The target is RNA polymerase subunit sigma-24 from Chitinophagaceae, possibly a single domain of it.

Target sequence: MIAAAEDIQTLVAGCRQNDRKAQERLYRQYYHALGAICMRYTKNEQDAIELLNDGFLKIFKNIHQYDPAKGALYTWMNKIITNCCIDFLRKQQEVYFSPVEEHSEEVHLDNRALQLMDAQELLLLVRQLPPATQLVFNLHVIEGYPHKEIAEMLNMREGTSKWHVNEARKQLQKKLQVLAAAS

Starting minibinder: MLRERILEKIEKLPPKEREFLLRFFEIYFESELKYYKELGVSDDTFAEIFLAEGKVYYRIEKLLIEN

Computed backbone of the complex, before any changes:
Amino acid sequence: MIAAAEDIQTLVAGCRQNDRKAQERLYRQYYHALGAICMRYTKNEQDAIELLNDGFLKIFKNIHQYDPAKGALYTWMNKIITNCCIDFLRKQQEVYFSPVEEHSEEVHLDNRALQLMDAQELLLLVRQLPPATQLVFNLHVIEGYPHKEIAEMLNMREGTSKWHVNEARKQLQKKLQVLAAAS
Amino acid sequence: MLRERILEKIEKLPPKEREFLLRFFEIYFESELKYYKELGVSDDTFAEIFLAEGKVYYRIEKLLIEN
């Protein structure tokens, strides 16, 4: 039960051998963090949970491909989960761009330096972006995908992906100026 | 040891990212650690997630500050 670093290596080794106890431990260790990713790409918790579980099935199927020399396990799993979310959005072909209906009920936050950012407040502002701009922001800024890859994933031009990130920057800067003026 | 291991990783980052991640650590380490410990997450797993989250916020700040 000890050995923090060995714990990850032990989990991976067990998952590579299809050991169900190792798979359960991996699921429990990463469930909340990976679930938060799914929440960013879905309208509701039910869809997020479904994607998360599908994502874990793919993680277990492909764990042999994970290479510790290339990066952390969480980073590798994050990419698998994000791809599952994108595939889900493609199959829906619906308005996954529908904004959350919630109105900002309480906006008087303590004054904080914008450089130190209230991260939760900032992410709420991201959800106010136009849906396509929000999606590209999530993929590029949050997840770190290069514009070329996003263009392929979303079937758009690379320049369009760059445009969306710039648009997100402009709109977020404007929203932050309003918040700073109100403090 | 967990605190020291995370700080050692942050110290190896490029100067601007390191400065940001040190502030991120000061603000969020204790609350995030408490949250993940209540969920049963190991120290090693927490360290991976915490560092990844800090880098996300750095990329957001970098986007918003640069021209």

All structures and binding effects described here are computed, not measured.

Round 1. What happens when the starting binder, the first template, takes I27E, S42D, E48D and Y57Q? I27 has no stable contact, and S42 hydrogen-bonds to target Q29. In helix 3, E48 hydrogen-bonds to target Y30 and the Y74 backbone, while Y57 rests against target A119 and L123.

Prediction: The variant ranks worse and is dropped. D42 keeps only a backbone bond, the shorter D48 loses both hydrogen bonds, and Q57 leaves the nonpolar patch. Any of these losses could contribute.

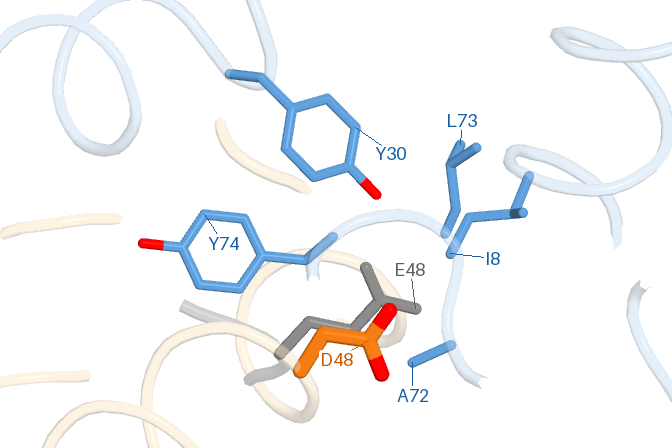
E48D, with the old side chain in gray, the new one in orange, and target I8, Y30, A72 and Y74 in blue. Dashes in these pictures mark polar contacts in a single prediction; a bond that most other predictions lack is treated as absent in the text.

Round 2. How do L39S, V56D, E61N and L64D fare together? Loop residue L39 touches target H32. In helix 3, V56 meets target I142, E61 grazes target Q115, and L64 lies against target R169 and L172.

Prediction: Predicted affinity decreases sharply, so the template stays. The variant cannot be placed reliably, leaving its contacts unknown. Putting charged aspartates beside hydrophobic side chains is a plausible cause.

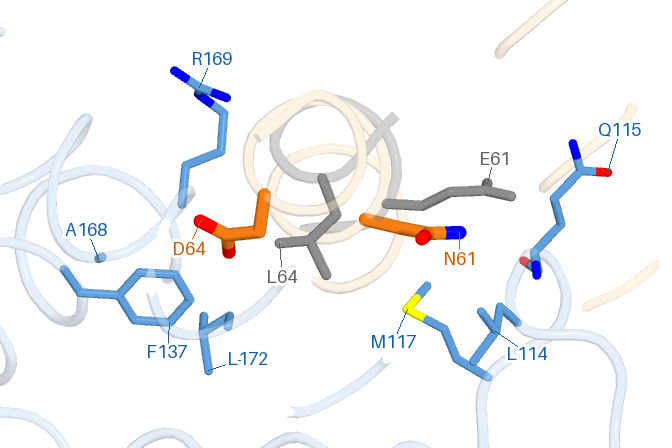
L64D and E61N, overlaid on the template's pose near target Q115, R169 and L172.

Round 3. Binder R59, in helix 3, hydrogen-bonds to the backbone of target V141 and I142. What does R59K do?

Prediction: The predicted effect is positive, and R59K enters the template. Lysine keeps the bond to I142 and packs against both target residues. Its flexible chain may fit this nonpolar surface better than arginine's broad tip.

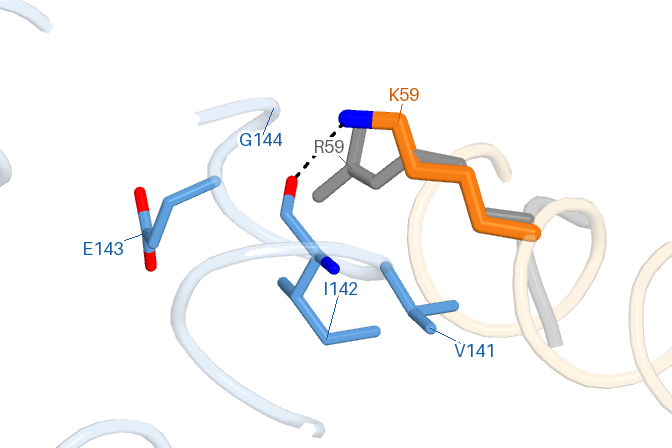
R59K beside target V141 and I142.

Round 4. What follows from L39Y, V56Y, L64G and I65T? In this template, L39 touches target Y31, V56 target I142, and I65 target L114. L64 sits among target L114, L172 and L176.

Prediction: This combination ranks far worse and is discarded. The binder shifts, with Y39 against target H32 and Y56 against target R40 and I142. G64 and T65 make only glancing contact. Lost packing on the target's leucines may matter, as may glycine's tendency to loosen a helix.

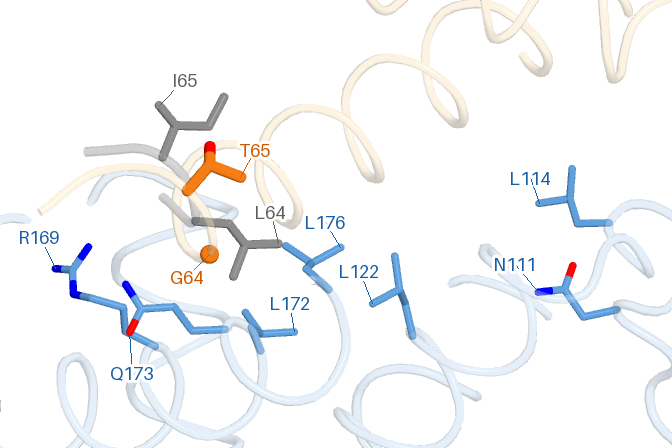
L64G and I65T near target L114, L172 and L176.

Round 5. Binder L63, in helix 3, contacts target F137, V141 and R169. How does L63F compare?

Prediction: Predicted affinity increases, and the template adopts F63. It keeps those partners, reaches target V165 and A168, and bonds to R169 through its backbone. The wider contact may help in this template, though so may changes elsewhere, such as binder Y36 reaching target A33.

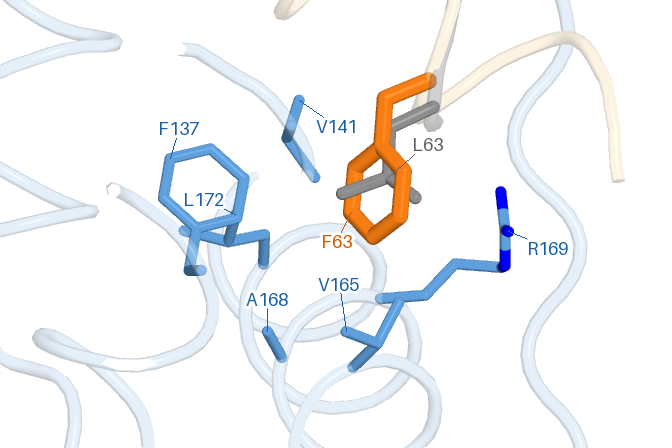
L63F among target F137, V141, V165, A168 and R169.

Round 6. What does L39Y do alone, replacing the loop leucine that touches target Y31?

Prediction: It ranks worse, so L39 stays. Y39 lies against target H32, binder Y36 loses its packing there, and binder Y35 switches its hydrogen bond from target Y31 to H32. The added ring seems to disturb its neighbors in this setting.

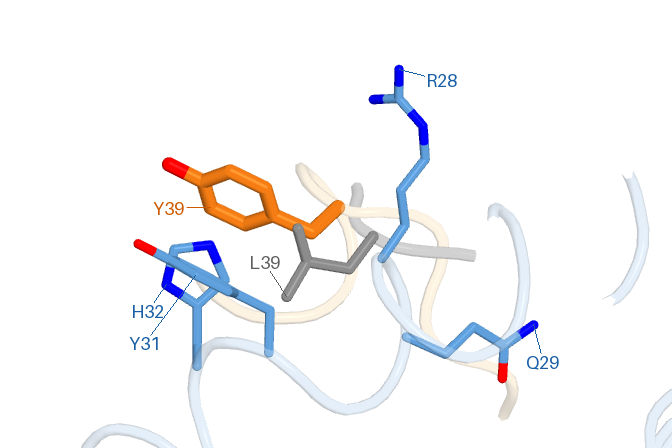
L39Y with target R28, Q29, Y31 and H32.

Round 7. What is the effect of R3K, E53D, K59R and F63V? R3 has no lasting contact, E53 brushes target A33 and A36, K59 bonds to target I142, and F63 covers the patch around target F137.

Prediction: The predicted effect is negative, and none is kept. V63 retains target V141 and R169 but loses F137, V165 and A168. R59 keeps lysine's contacts, yet reverses an earlier favorable mutation, so the decline cannot be assigned to position 63.

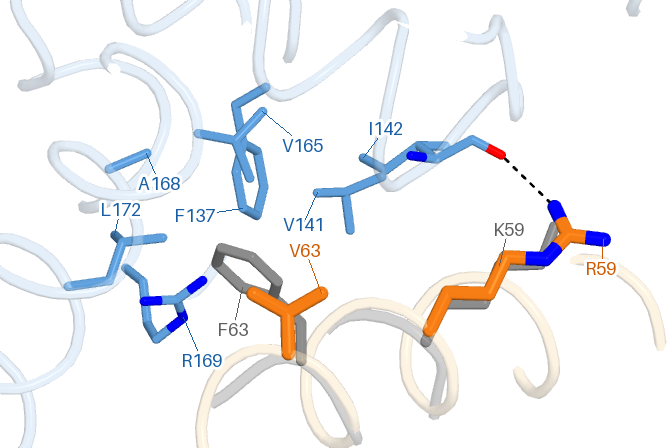
F63V and K59R near target F137, V141, I142 and R169.

Round 8. In helix 2, Y36 lies against target H32 and A33. How does Y36L fare?

Prediction: Predicted affinity decreases, and Y36 remains. Leucine only skims H32, suggesting that the reach and flat face of the ring matter here.

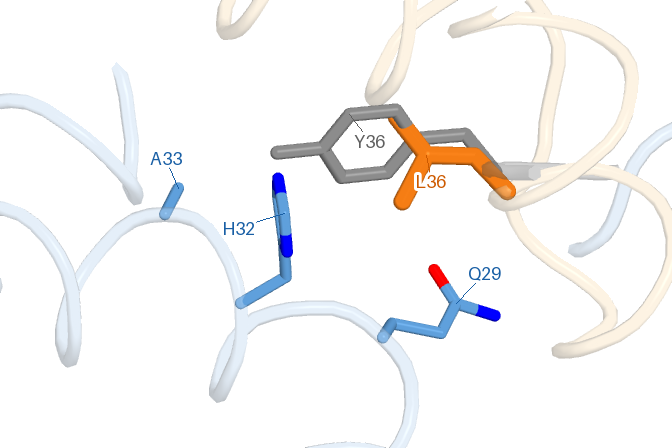
Y36L beside target H32 and A33.

Round 9. Binder D44, early in helix 3, touches target A4. What does D44E change?

Prediction: The ranking is about the same, and the template keeps D44. The longer glutamate touches target I8 instead, apparently an even trade with the charge preserved.

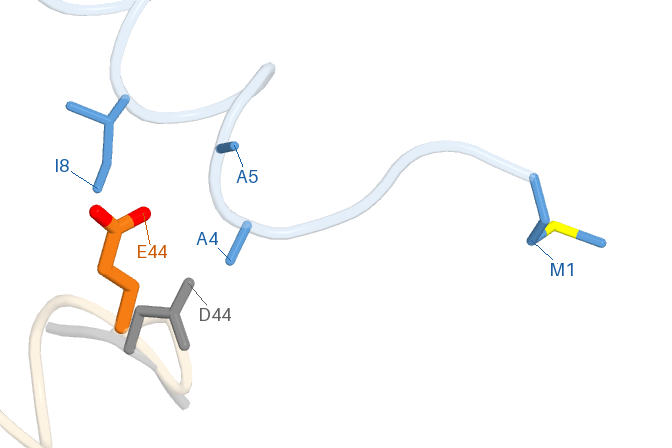
D44E near target A4 and I8.

Round 10. What happens with V56S, where the binder's valine contacts target R40 and I142?

Prediction: The predicted effect is strongly negative, so V56 stays. Serine hardly reaches I142, and contacts around the binder's loop rearrange. A small polar group probably cannot replace valine's hydrophobic packing.

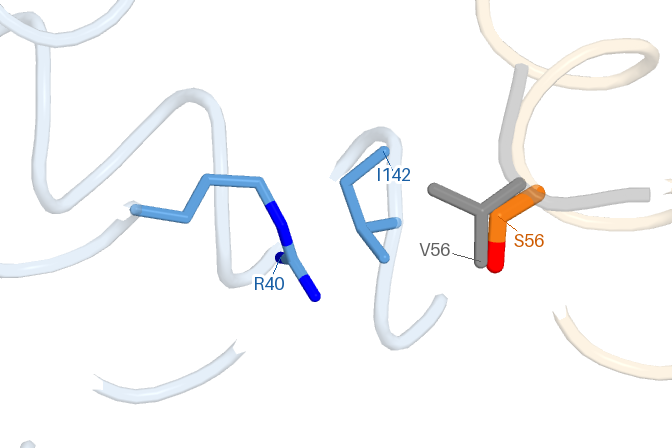
V56S with target R40 and I142.

Round 11. How do R23L, Y35N, L39N and L64M compare with the template? R23 grazes target Q115, Y35 bonds to target Y31 and touches H32, and L39 also meets Y31. L64 contacts target L114, L172 and L176.

Prediction: The variant ranks worse and is set aside. L23 finds target L116 and N39 target R28, but N35 loses its hold. M64 keeps target L172 while trading the other two leucines for L122. The losses at 35 and 64 may outweigh the gains.

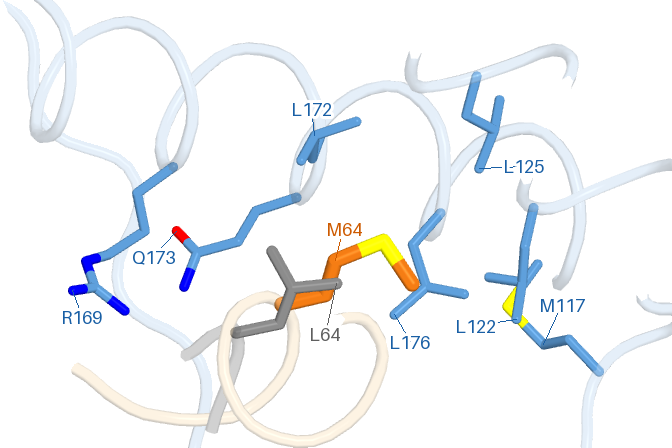
L64M among target L122, L172, Q173 and L176.

Round 12. What results from Y28Q, L39K, D44E and K59R? Y28, in helix 2, hydrogen-bonds to target D118 and the backbone of A119 and Q120. L39, D44 and K59 touch target Y31, A4 and I142, respectively.

Prediction: Predicted affinity decreases, leaving the template unchanged. Q28 only brushes target M117 and D118, while K39 moves to target H32 and E44 to target I8. Losing the tyrosine's bonds is a likely cost, though the return to R59 could contribute.

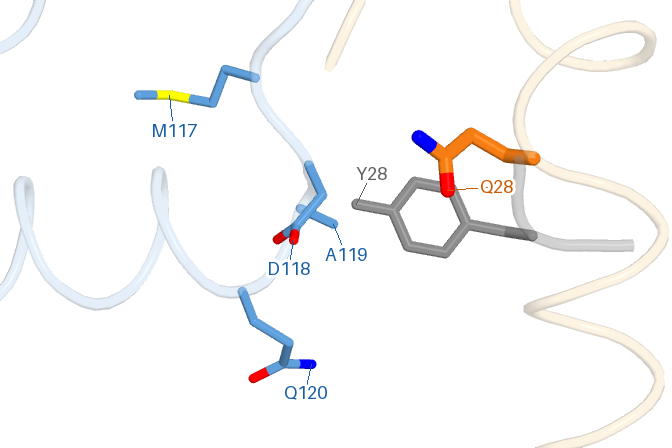
Y28Q beside target M117, D118, A119 and Q120.

Round 13. What do F24Q, E38P, L39Y and E61V do together? F24, in helix 2, has no stable contact. In the loop, the E38 backbone bonds to target R28 and L39 touches target Y31. E61 meets target L114.

Prediction: The variant ranks better and becomes the template. Q24 touches target D118 and bonds to the A119 backbone, V61 meets target M117, and P38 makes no lasting contact. Y39 lies against target R28 and Q29, with a backbone bond to Q29. Since L39Y alone ranks worse, context evidently matters. Proline may reshape the loop, but no single mutation can take the credit.

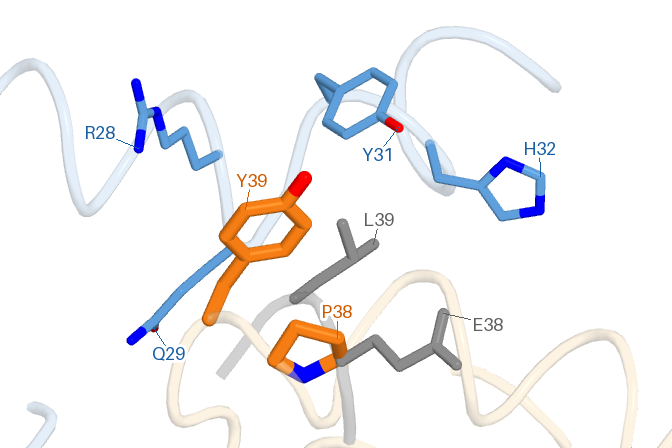
L39Y and E38P near target R28, Q29, Y31 and H32.

Round 14. Binder Y35, in helix 2, now rests on target H32. What is the effect of Y35V?

Prediction: The predicted effect is negative, and Y35 is retained. Valine still touches H32, so local contacts do not explain the result. Farther away, binder Q24 loses its contacts and binder F20 leaves target L122.

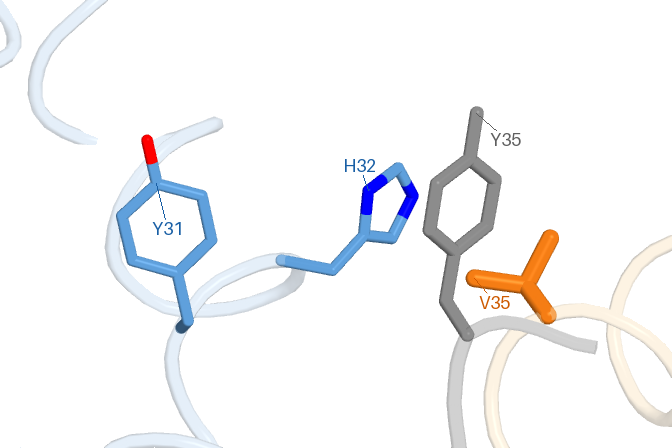
Y35V beside target Y31 and H32.

Round 15. Binder F63 contacts target F137, V141, V165 and R169. How does F63A fare?

Prediction: Predicted affinity is essentially unchanged, and the template keeps F63. Alanine retains only V141 and the backbone bond to R169. However, target R40 gains a salt bridge with binder E53 and a hydrogen bond with binder Y57, which may offset the missing ring.

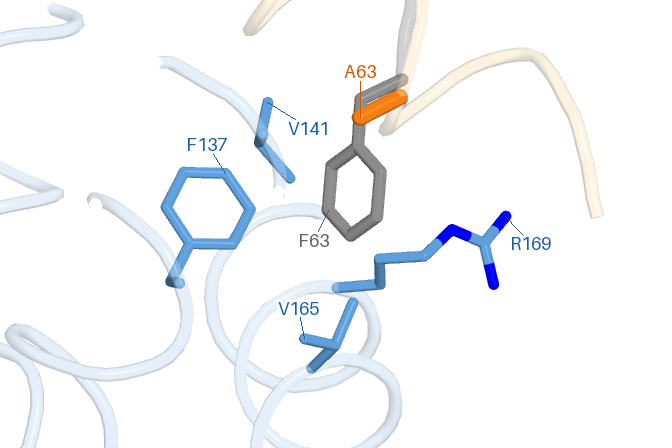
F63A among target F137, V141, V165 and R169.

Round 16. In helix 2, E32 hydrogen-bonds to target H32. What does E32T do?

Prediction: It ranks worse and is not kept. The binder shifts, and T32 merely grazes target Q120. Threonine is probably too short to preserve the bond, and binder F20, R23 and Q24 also lose contacts.

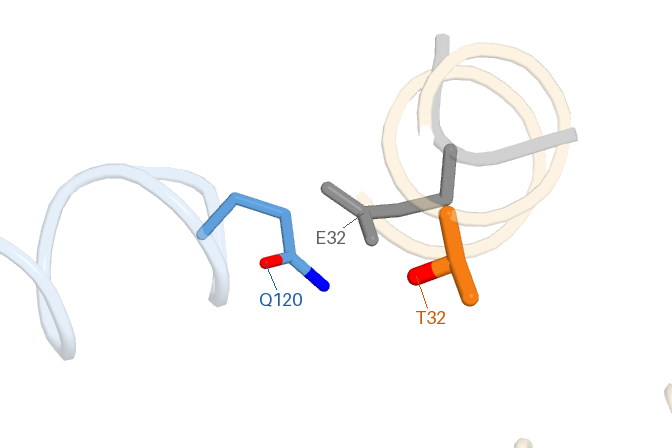
E32T near target Q120, with the template overlaid on the new pose.

The best design is the round 13 template, carrying F24Q, E38P, L39Y, R59K, E61V and L63F. It ranks far better than the start, and its interface is predicted with confidence.

Final sequence: MLRERILEKIEKLPPKEREFLLRQFEIYFESELKYYKPYGVSDDTFAEIFLAEGKVYYKIVKFLIEN

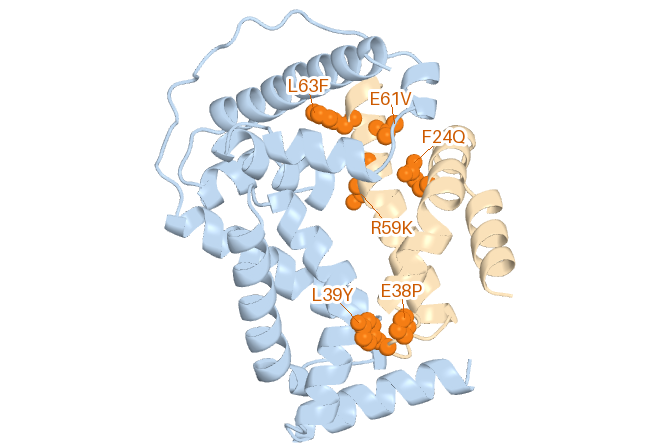
The final complex, with the target in pale blue, the binder in pale orange, and side chains that differ from the start as orange spheres.

Against this target, the predictions favor a hydrophobic face on helix 3: V56 and I60 against target I142, Y57 against target A119 and L123, and L64 against target L172. The evidence is clearest for V56, the only one of these mutated alone. Lysine is preferred to arginine at 59. Phenylalanine ranks above leucine at 63, yet alanine matches it in a later template, so bulk there is not essential.

On helix 2, the predictions favor E32, Y35 and Y36 around target H32 and, less certainly, the hydrogen-bonding Q24 and Y28 along target D118 to Q120. Tyrosine at 39 is favored only alongside its round 13 companions. They argue against serine at 56, shortening E32, and replacing the rings at 35 or 36 with aliphatic side chains. Combined mutations also caution against aspartate or tyrosine at 56, and aspartate or glycine at 64.